The target is a DUF4326 domain-containing protein from Streptomyces.

Target sequence: MTVVCLKGRRDDPEIKDVVYVGRPMYQGGWHLAGHLLANPFKVGKHGTAEDVVAKYRVWLDQHRDLVARELPRLKGQRLGCWCPEGEPCHARVLAELADAAEVTP

Starting nanobody, numbered sequentially along the chain: QVQLVESGGGLVQPGRSLRLSCAASGYISFLHEMAWYRQAPGKQRELVASINGYGVTYYADSVKGRFTISRDNGKNTVYLQMNSLKPEDTAVYYCNVEELSYWGQGTQVTVSS

Predicted starting complex, target first:
Amino acid sequence: MTVVCLKGRRDDPEIKDVVYVGRPMYQGGWHLAGHLLANPFKVGKHGTAEDVVAKYRVWLDQHRDLVARELPRLKGQRLGCWCPEGEPCHARVLAELADAAEVTP
Amino acid sequence: QVQLVESGGGLVQPGRSLRLSCAASGYISFLHEMAWYRQAPGKQRELVASINGYGVTYYADSVKGRFTISRDNGKNTVYLQMNSLKPEDTAVYYCNVEELSYWGQGTQVTVSS
């Protein structure tokens, strides 16, 4: 699965079909309602980028019913977020989990 | 358009409690983060507490253990329970929807003997 950074790409036609997996975003001309699987922990308020992704993994374990309902809807999709390439990112966690769920014996 | 109305401020003695309410009119996604800020005379506005639609909270160090933010499910209302109030908590308290940058008019809290 592919993770796409949306920063600076509001009017880019190539992101038209990206599934946004972040929190509500209404600044900079965006109108994104947010996703149920967004990372509820914010860099700064709840720690570093590494800290909030670690907390996110624990949070997902605590919400397994939500994950079971929503994660299949993300399979095969390009996931949109704000994190730069190579930085800790909740969307990469979702992509990792969706890919693992596709692997069957 | 969203309007925010704060209530529950007042004059109280140190050690007492107040409960602030913030009611929002209009549409707010249940995923929006709502926050309380405060501003004392001559100081910059500071974040006091926040709660997002996922129920995750944040508190400034100066209020941890004394203040509790909560949100009414199914209503556009957020509360700030303020216990063990100190004179340094004296400020105008503002409600805010973080993603929309909408602010209420503020409610005065004064903690004085």

All structures and outcomes here come from a structural model, so they are predictions that no experiment has checked.

## Step 1: position 58

The binder's Y58, in CDR2, rests against the target's K45. What does Y58->H do?

It is expected to hurt. Histidine still meets K45, but the binder's E98 loses its salt bridge to that lysine. Tyrosine's larger, electron-rich ring probably makes a better partner for a long, positive side chain.

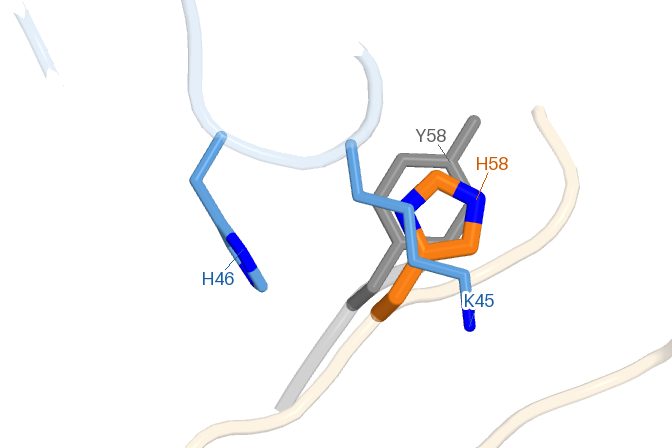
Y58->H near the target's K45 and H46, with the old side chain gray, the new one orange and target residues blue. The close-ups each come from a single predicted structure, whose polar contacts are dashed; the discussion ignores those that don't recur across predictions.

## Step 2: position 58 again

How does Y58->R fare in place of the ring that lies along the target's K45?

The edit is expected to hurt badly, and the model can no longer place the binder reliably. Repulsion between arginine and K45 is a likely cause.

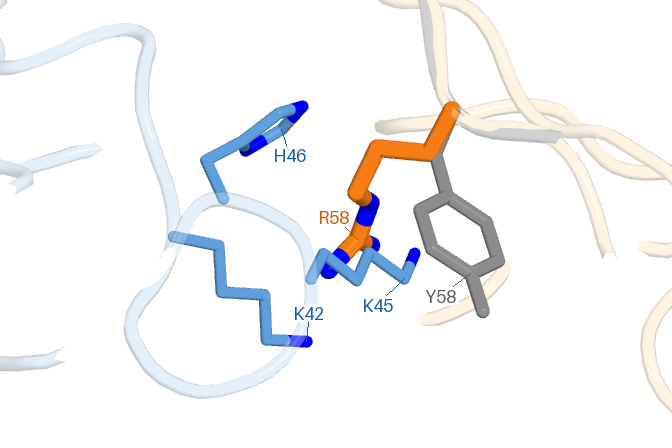
Y58->R laid onto the earlier design's pose, near the target's K42, K45 and H46.

## Step 3: positions 56 and 58

In CDR2, V56 nestles against the target's P40, F41 and H46, while Y58 meets K45. What follows from V56->W with Y58->E?

Together they are expected to hurt severely, leaving no trustworthy pose. Tryptophan may crowd its site, and glutamate gives up the ring even though its charge complements K45. Either could be responsible.

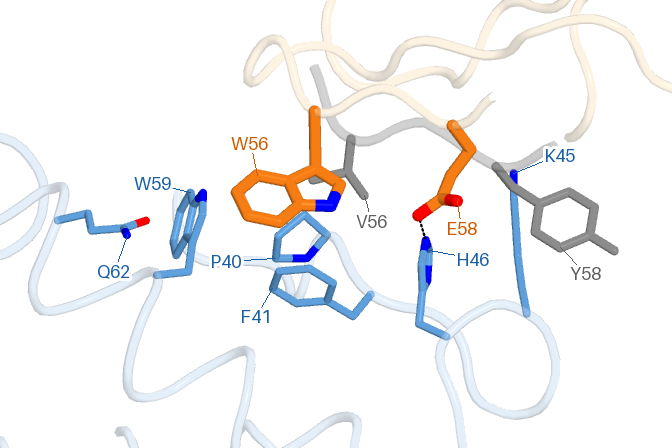
V56->W and Y58->E near the target's P40, F41, K45 and H46.

## Step 4: position 30

F30, in CDR1, leans on the target's L36. What happens with F30->S?

Little change is expected, and the edit is not kept. Serine makes no lasting contact with the target, which suggests that the ring's contact with L36 contributes little.

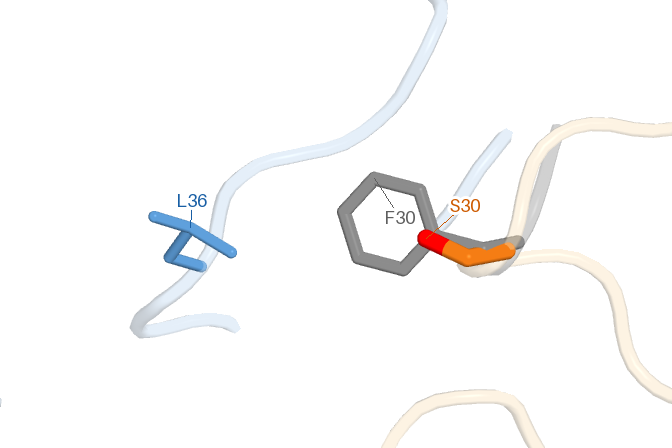
F30->S beside the target's L36.

## Step 5: positions 50 and 99

S50, in CDR2, hydrogen-bonds to the target's K45, and E99, in CDR3, lies against the target's P24. What is the effect of S50->R with E99->A?

The pair is expected to hurt greatly, and the binder's placement becomes uncertain. Arginine may repel K45, while alanine may be too short to reach P24; their effects cannot be separated.

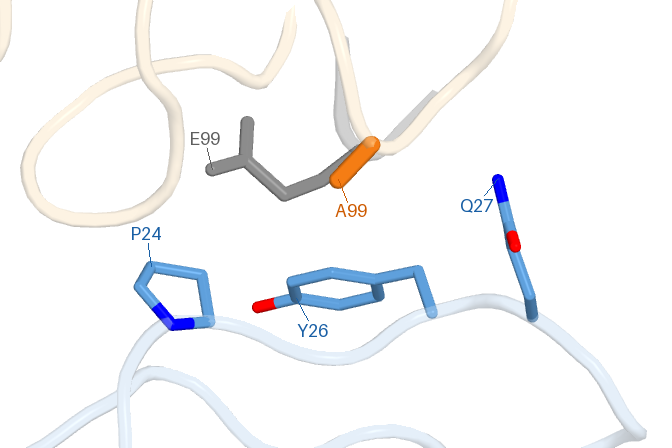
E99->A laid onto the earlier design's pose, near the target's P24, Y26 and Q27.

## Step 6: position 31

L31, in CDR1, fits against the target's loop residues P24, G34 and H35. How does its isomer compare, in L31->I?

The swap is expected to hurt. Isoleucine keeps P24 and G34 but loses H35. The two side chains are similarly hydrophobic, so shape probably matters: isoleucine branches closer to the backbone.

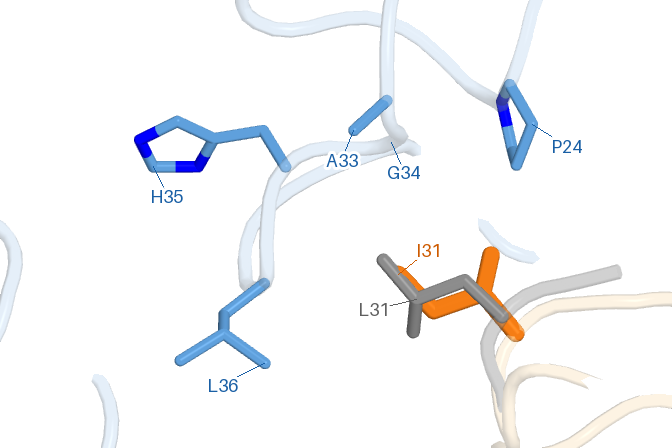
L31->I near the target's P24, G34 and H35.

## Step 7: position 31 again

What does L31->Y do where leucine meets the target's P24, G34 and H35?

It is expected to hurt. Tyrosine retains those contacts and also reaches L36, so the contacts alone do not explain the result. A flat ring may fit this surface less well than leucine.

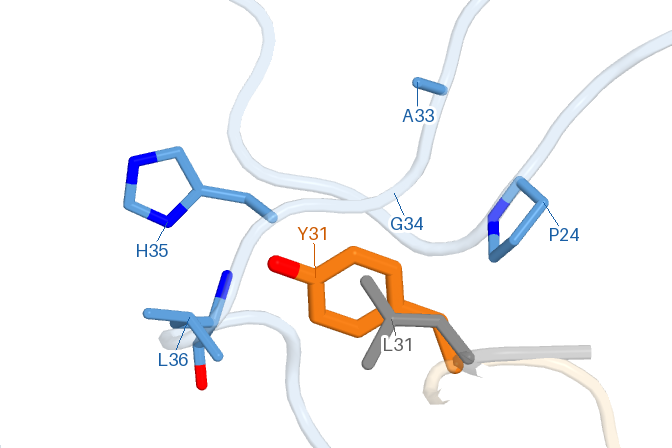
L31->Y near the target's P24, G34, H35 and L36.

## Step 8: position 33

E33, in CDR1, forms a salt bridge with the target's K45. What comes of E33->Q?

This is expected to hurt badly, and no dependable pose emerges. Glutamine is nearly the same size as glutamate but neutral, so the negative charge facing K45 appears central to the interface.

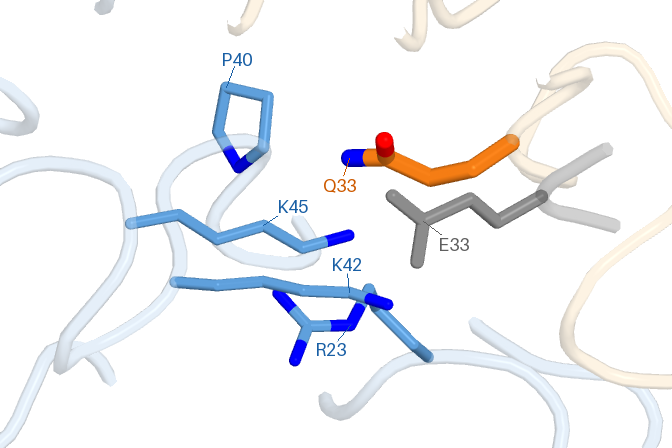
E33->Q near the target's R23, K42 and K45.

## Step 9: positions 31 and 99

L31 touches the target's P24, G34 and H35, and E99 also touches P24. How do L31->W and E99->Y fare together?

They are expected to hurt a great deal, with the model unsure where the binder sits. Bulky rings may crowd the area around P24, though neither edit can be singled out.

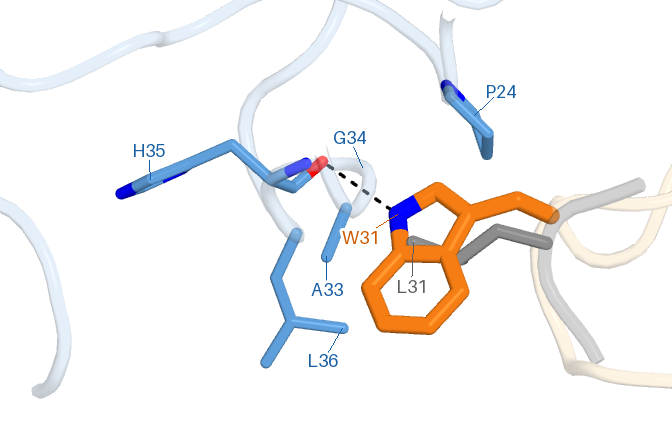
L31->W near the target's P24, G34, H35 and L36.

## Step 10: positions 29 and 54

S29, in CDR1, has no consistent target contact. Y54, in CDR2, hydrogen-bonds to the backbone of the target's H35 and lies against L36, P40 and the helix residue W59. What about S29->A with Y54->G?

The combination is expected to hurt severely and yields no reliable pose. Removing tyrosine's ring and hydroxyl is a plausible cause, but that edit is not tested alone.

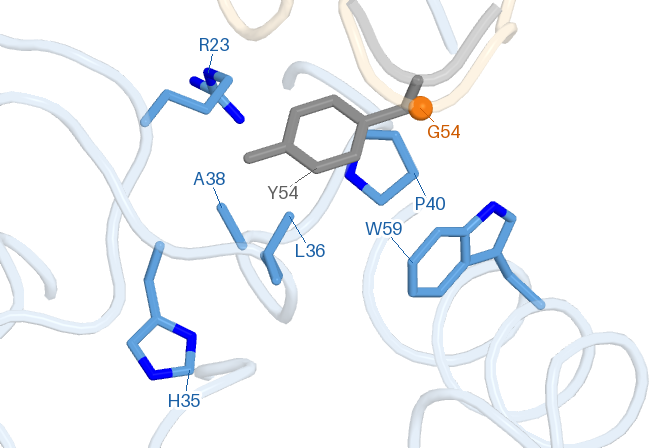
Y54->G near the target's H35, L36, P40 and W59.

## Step 11: positions 31 and 99

With L31 against the target's P24, G34 and H35, and E99 against P24, what do L31->K and E99->D do?

The two are expected to hurt. Lysine keeps P24 and G34 and hydrogen-bonds to the G34 backbone, but loses H35. The shorter aspartate only grazes the target's P24 and Q27. Looser packing at either position may outweigh the new bond.

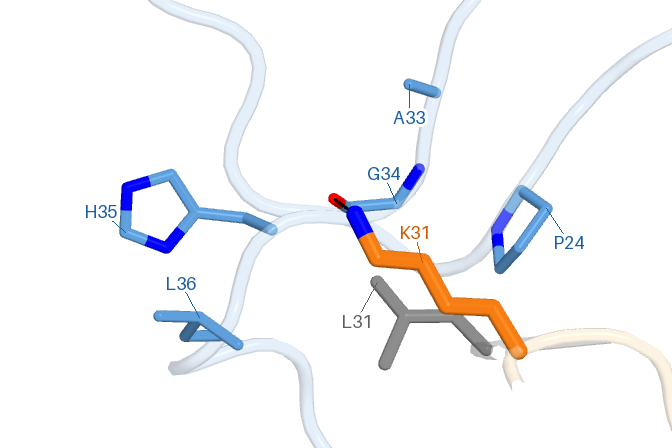
L31->K near the target's P24, G34 and H35.

## Step 12: position 50

S50 hydrogen-bonds to the target's K45. What does adding a methyl group, in S50->T, do?

It is expected to help, and this becomes the best design so far. Threonine only brushes K45, and the binder's E98 loses its salt bridge there, so the contacts do not account for the gain. A branched residue may steady the binder's own strand.

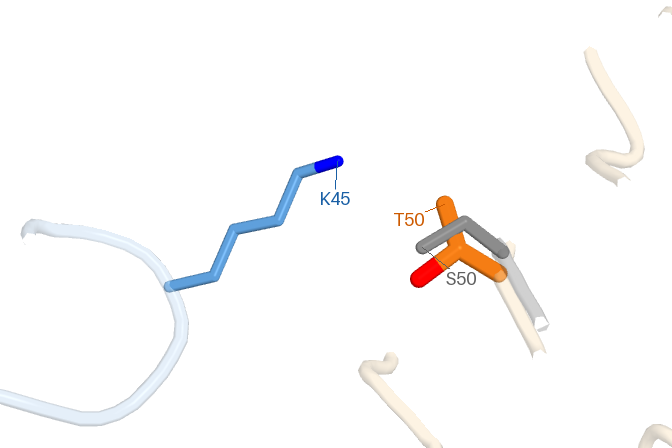
S50->T beside the target's K45.

## Step 13: positions 31 and 99

In the design carrying T50, L31 meets the target's P24, G34, H35 and L36, while E99 meets P24. What follows from L31->I with E99->D?

The pair is expected to hurt badly. Isoleucine loses H35 and L36, and aspartate only skims the target's R23 and P24, although the binder's F30 settles against L36. L31->I was unfavorable alone, so it probably contributes; aspartate's shorter reach may add to the loss.

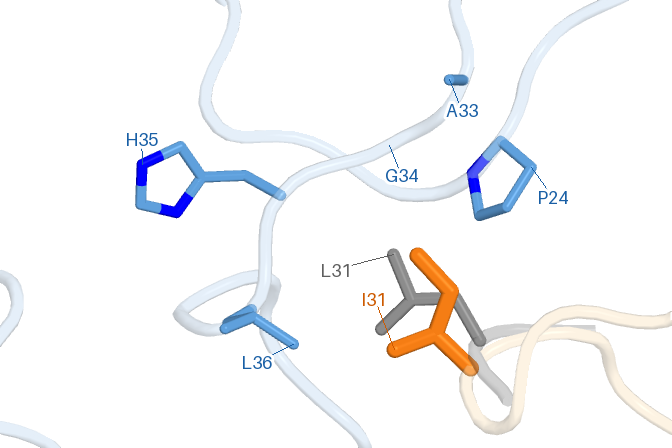
L31->I near the target's P24, G34, H35 and L36.

## Step 14: positions 50 and 100

T50 lightly touches the target's K45, and L100, in CDR3, rests on the target's Y26. How do T50->V and L100->F compare with the best design so far?

They are expected to hurt. Both new residues keep the same partners, but the binder's E33 loses its K45 salt bridge and lies against the target's K42, while the binder's Y54 leaves P40. Removing a hydroxyl near K45 may disturb the charge pairing, though phenylalanine could also be responsible.

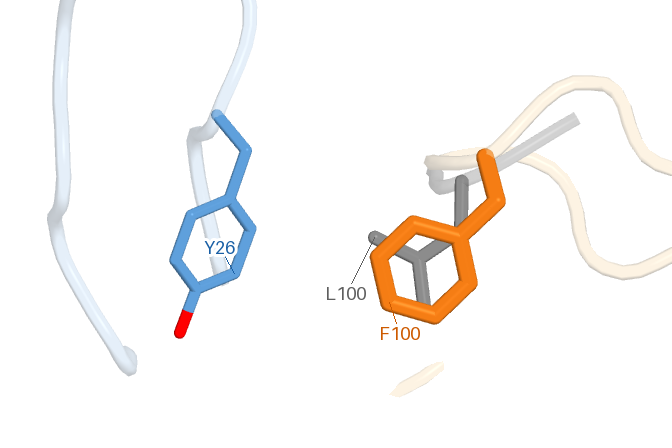
L100->F beside the target's Y26.

## Step 15: positions 30 and 31

F30 now just grazes the target's L36, and L31 contacts P24, G34, H35 and L36. What is the effect of F30->I with L31->Q?

These edits are expected to hurt greatly. Isoleucine still grazes L36. Glutamine loses L36 but keeps the rest, hydrogen-bonding to the G34 and H35 backbone. Elsewhere, the binder's H32 and Y54 lose the target's Y26 and P40, respectively. Polar bonds may be a poor substitute for leucine's fit, though the effects of the edits cannot be separated.

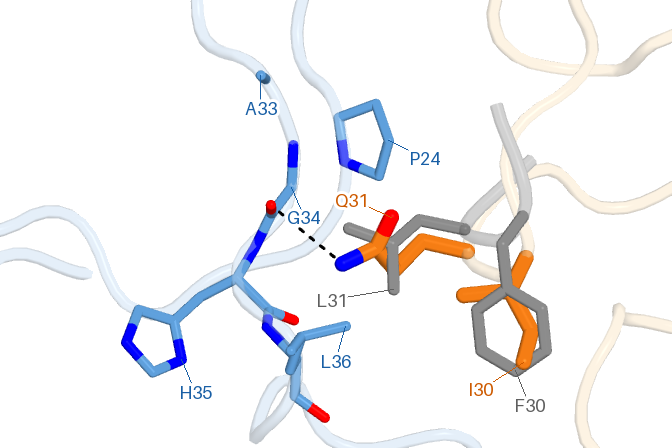
L31->Q and F30->I near the target's P24, G34, H35 and L36.

## Step 16: positions 56 and 100

V56 sits against the target's P40, F41 and H46, and L100 against Y26. What happens with V56->I and L100->R?

The pair is expected to help, and both edits join T50 in the best design so far. Each keeps its partners, while the binder's E33 gains contact with the target's K42 and the binder's Y54 leaves P40. Isoleucine may fill its site more fully, and arginine may interact well with the Y26 ring, but neither can take the credit alone.

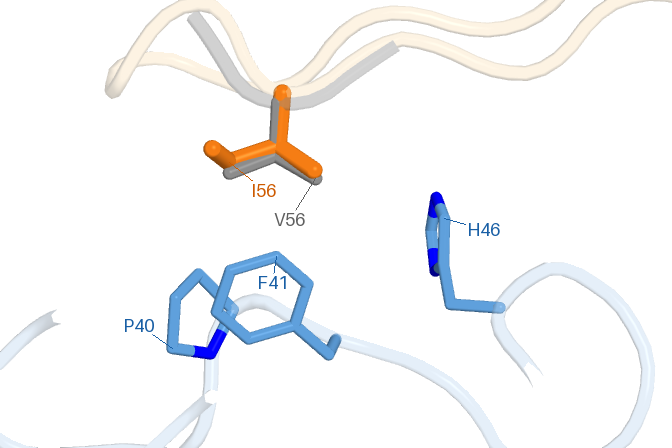
V56->I near the target's P40, F41 and H46.

## Step 17: positions 32 and 101

H32, in CDR1, now touches the target's P24 and Y26, while S101, in CDR3, has no regular target contact. What comes of H32->Y with S101->G?

Together they are expected to help, and both are carried forward. Tyrosine keeps P24 but not Y26, and glycine stays clear of the target, so the contacts offer no clear explanation. Tyrosine may suit the proline ring better, or glycine may let CDR3 relax.

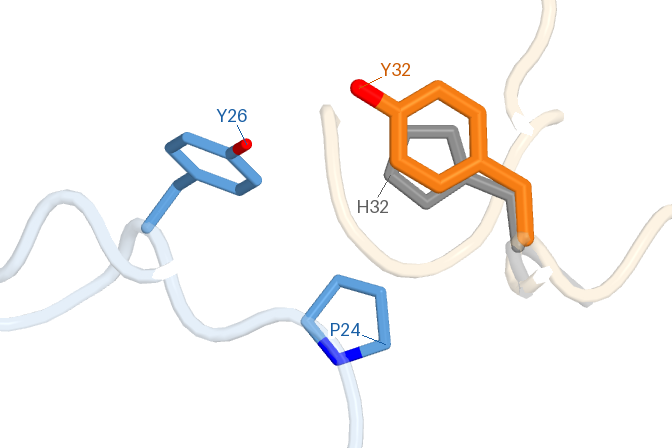
H32->Y near the target's P24 and Y26.

## Step 18: positions 32 and 54

Y32 rests on the target's P24. Y54 now hydrogen-bonds to the backbone of the target's L36 and lies against the helix residues W59 and L66. What do Y32->G and Y54->N do?

They are expected to hurt badly. Glycine scarcely reaches P24, asparagine meets P40 instead of tyrosine's partners, and the binder's F30 loses L36. Both edits remove aromatic surface, and either or both may explain the loss.

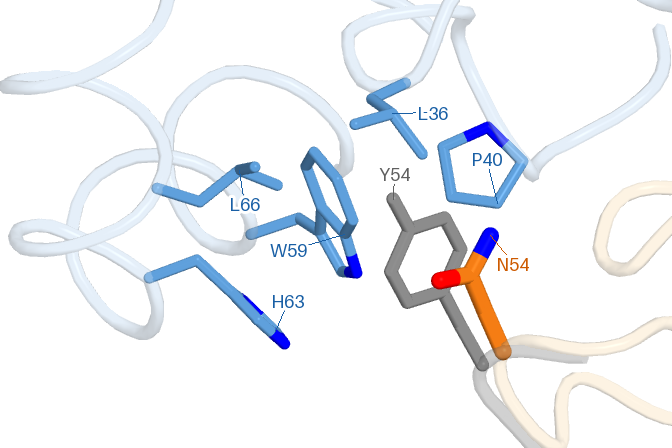
Y54->N near the target's L36, P40, W59 and L66.

## What this target wants

The best design overall comes from step 17 and carries H32->Y, S50->T, V56->I, L100->R and S101->G. It is expected to be far better than the starting nanobody, and its interface is modelled with confidence.

Final sequence: QVQLVESGGGLVQPGRSLRLSCAASGYISFLYEMAWYRQAPGKQRELVATINGYGITYYADSVKGRFTISRDNGKNTVYLQMNSLKPEDTAVYYCNVEERGYWGQGTQVTVSS

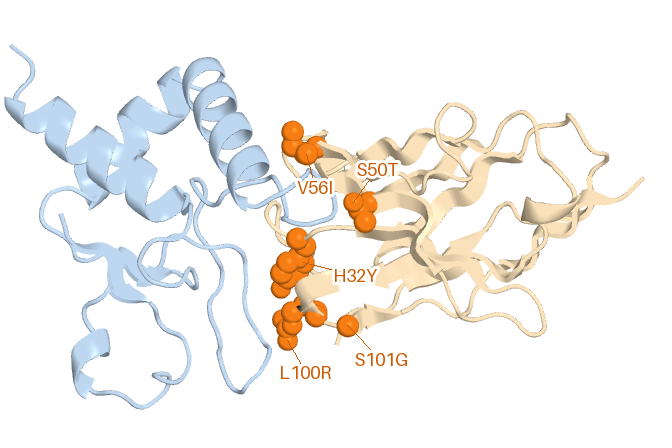
The whole final complex, with the target pale blue, the binder pale orange and side chains that differ from the start as orange spheres.

Around the target's lysines, the predictions favor a negative charge at binder position 33, where glutamate ends up forming salt bridges with K42 and K45. They also favor tyrosine at 58 against K45, and threonine at 50.

In the rest of CDR2, they favor keeping Y54, whose ring meets the target's W59 and L66 and which hydrogen-bonds to the L36 backbone. Beside it, a medium-sized hydrophobic residue at 56 covers the target's P40, F41 and H46. The binder's N52 bonds to the P40 backbone and the backbone of its T57 bonds to H46, though neither position is varied.

Along the target's P24, G34, H35 and L36, leucine at binder position 31 is preferred to every alternative tried. The binder's Y32 and E99 also meet P24, and its R100 meets Y26, although the evidence for these comes only from paired edits. Position 30 appears more forgiving.

The predictions argue against neutralizing E33, placing a positive charge beside the target's K45, or reshaping L31. Designs that shrink Y54, replace E99 or put tryptophan at 56 also fare poorly, always alongside another edit. Extra contacts or hydrogen bonds do not by themselves make a better predicted binder.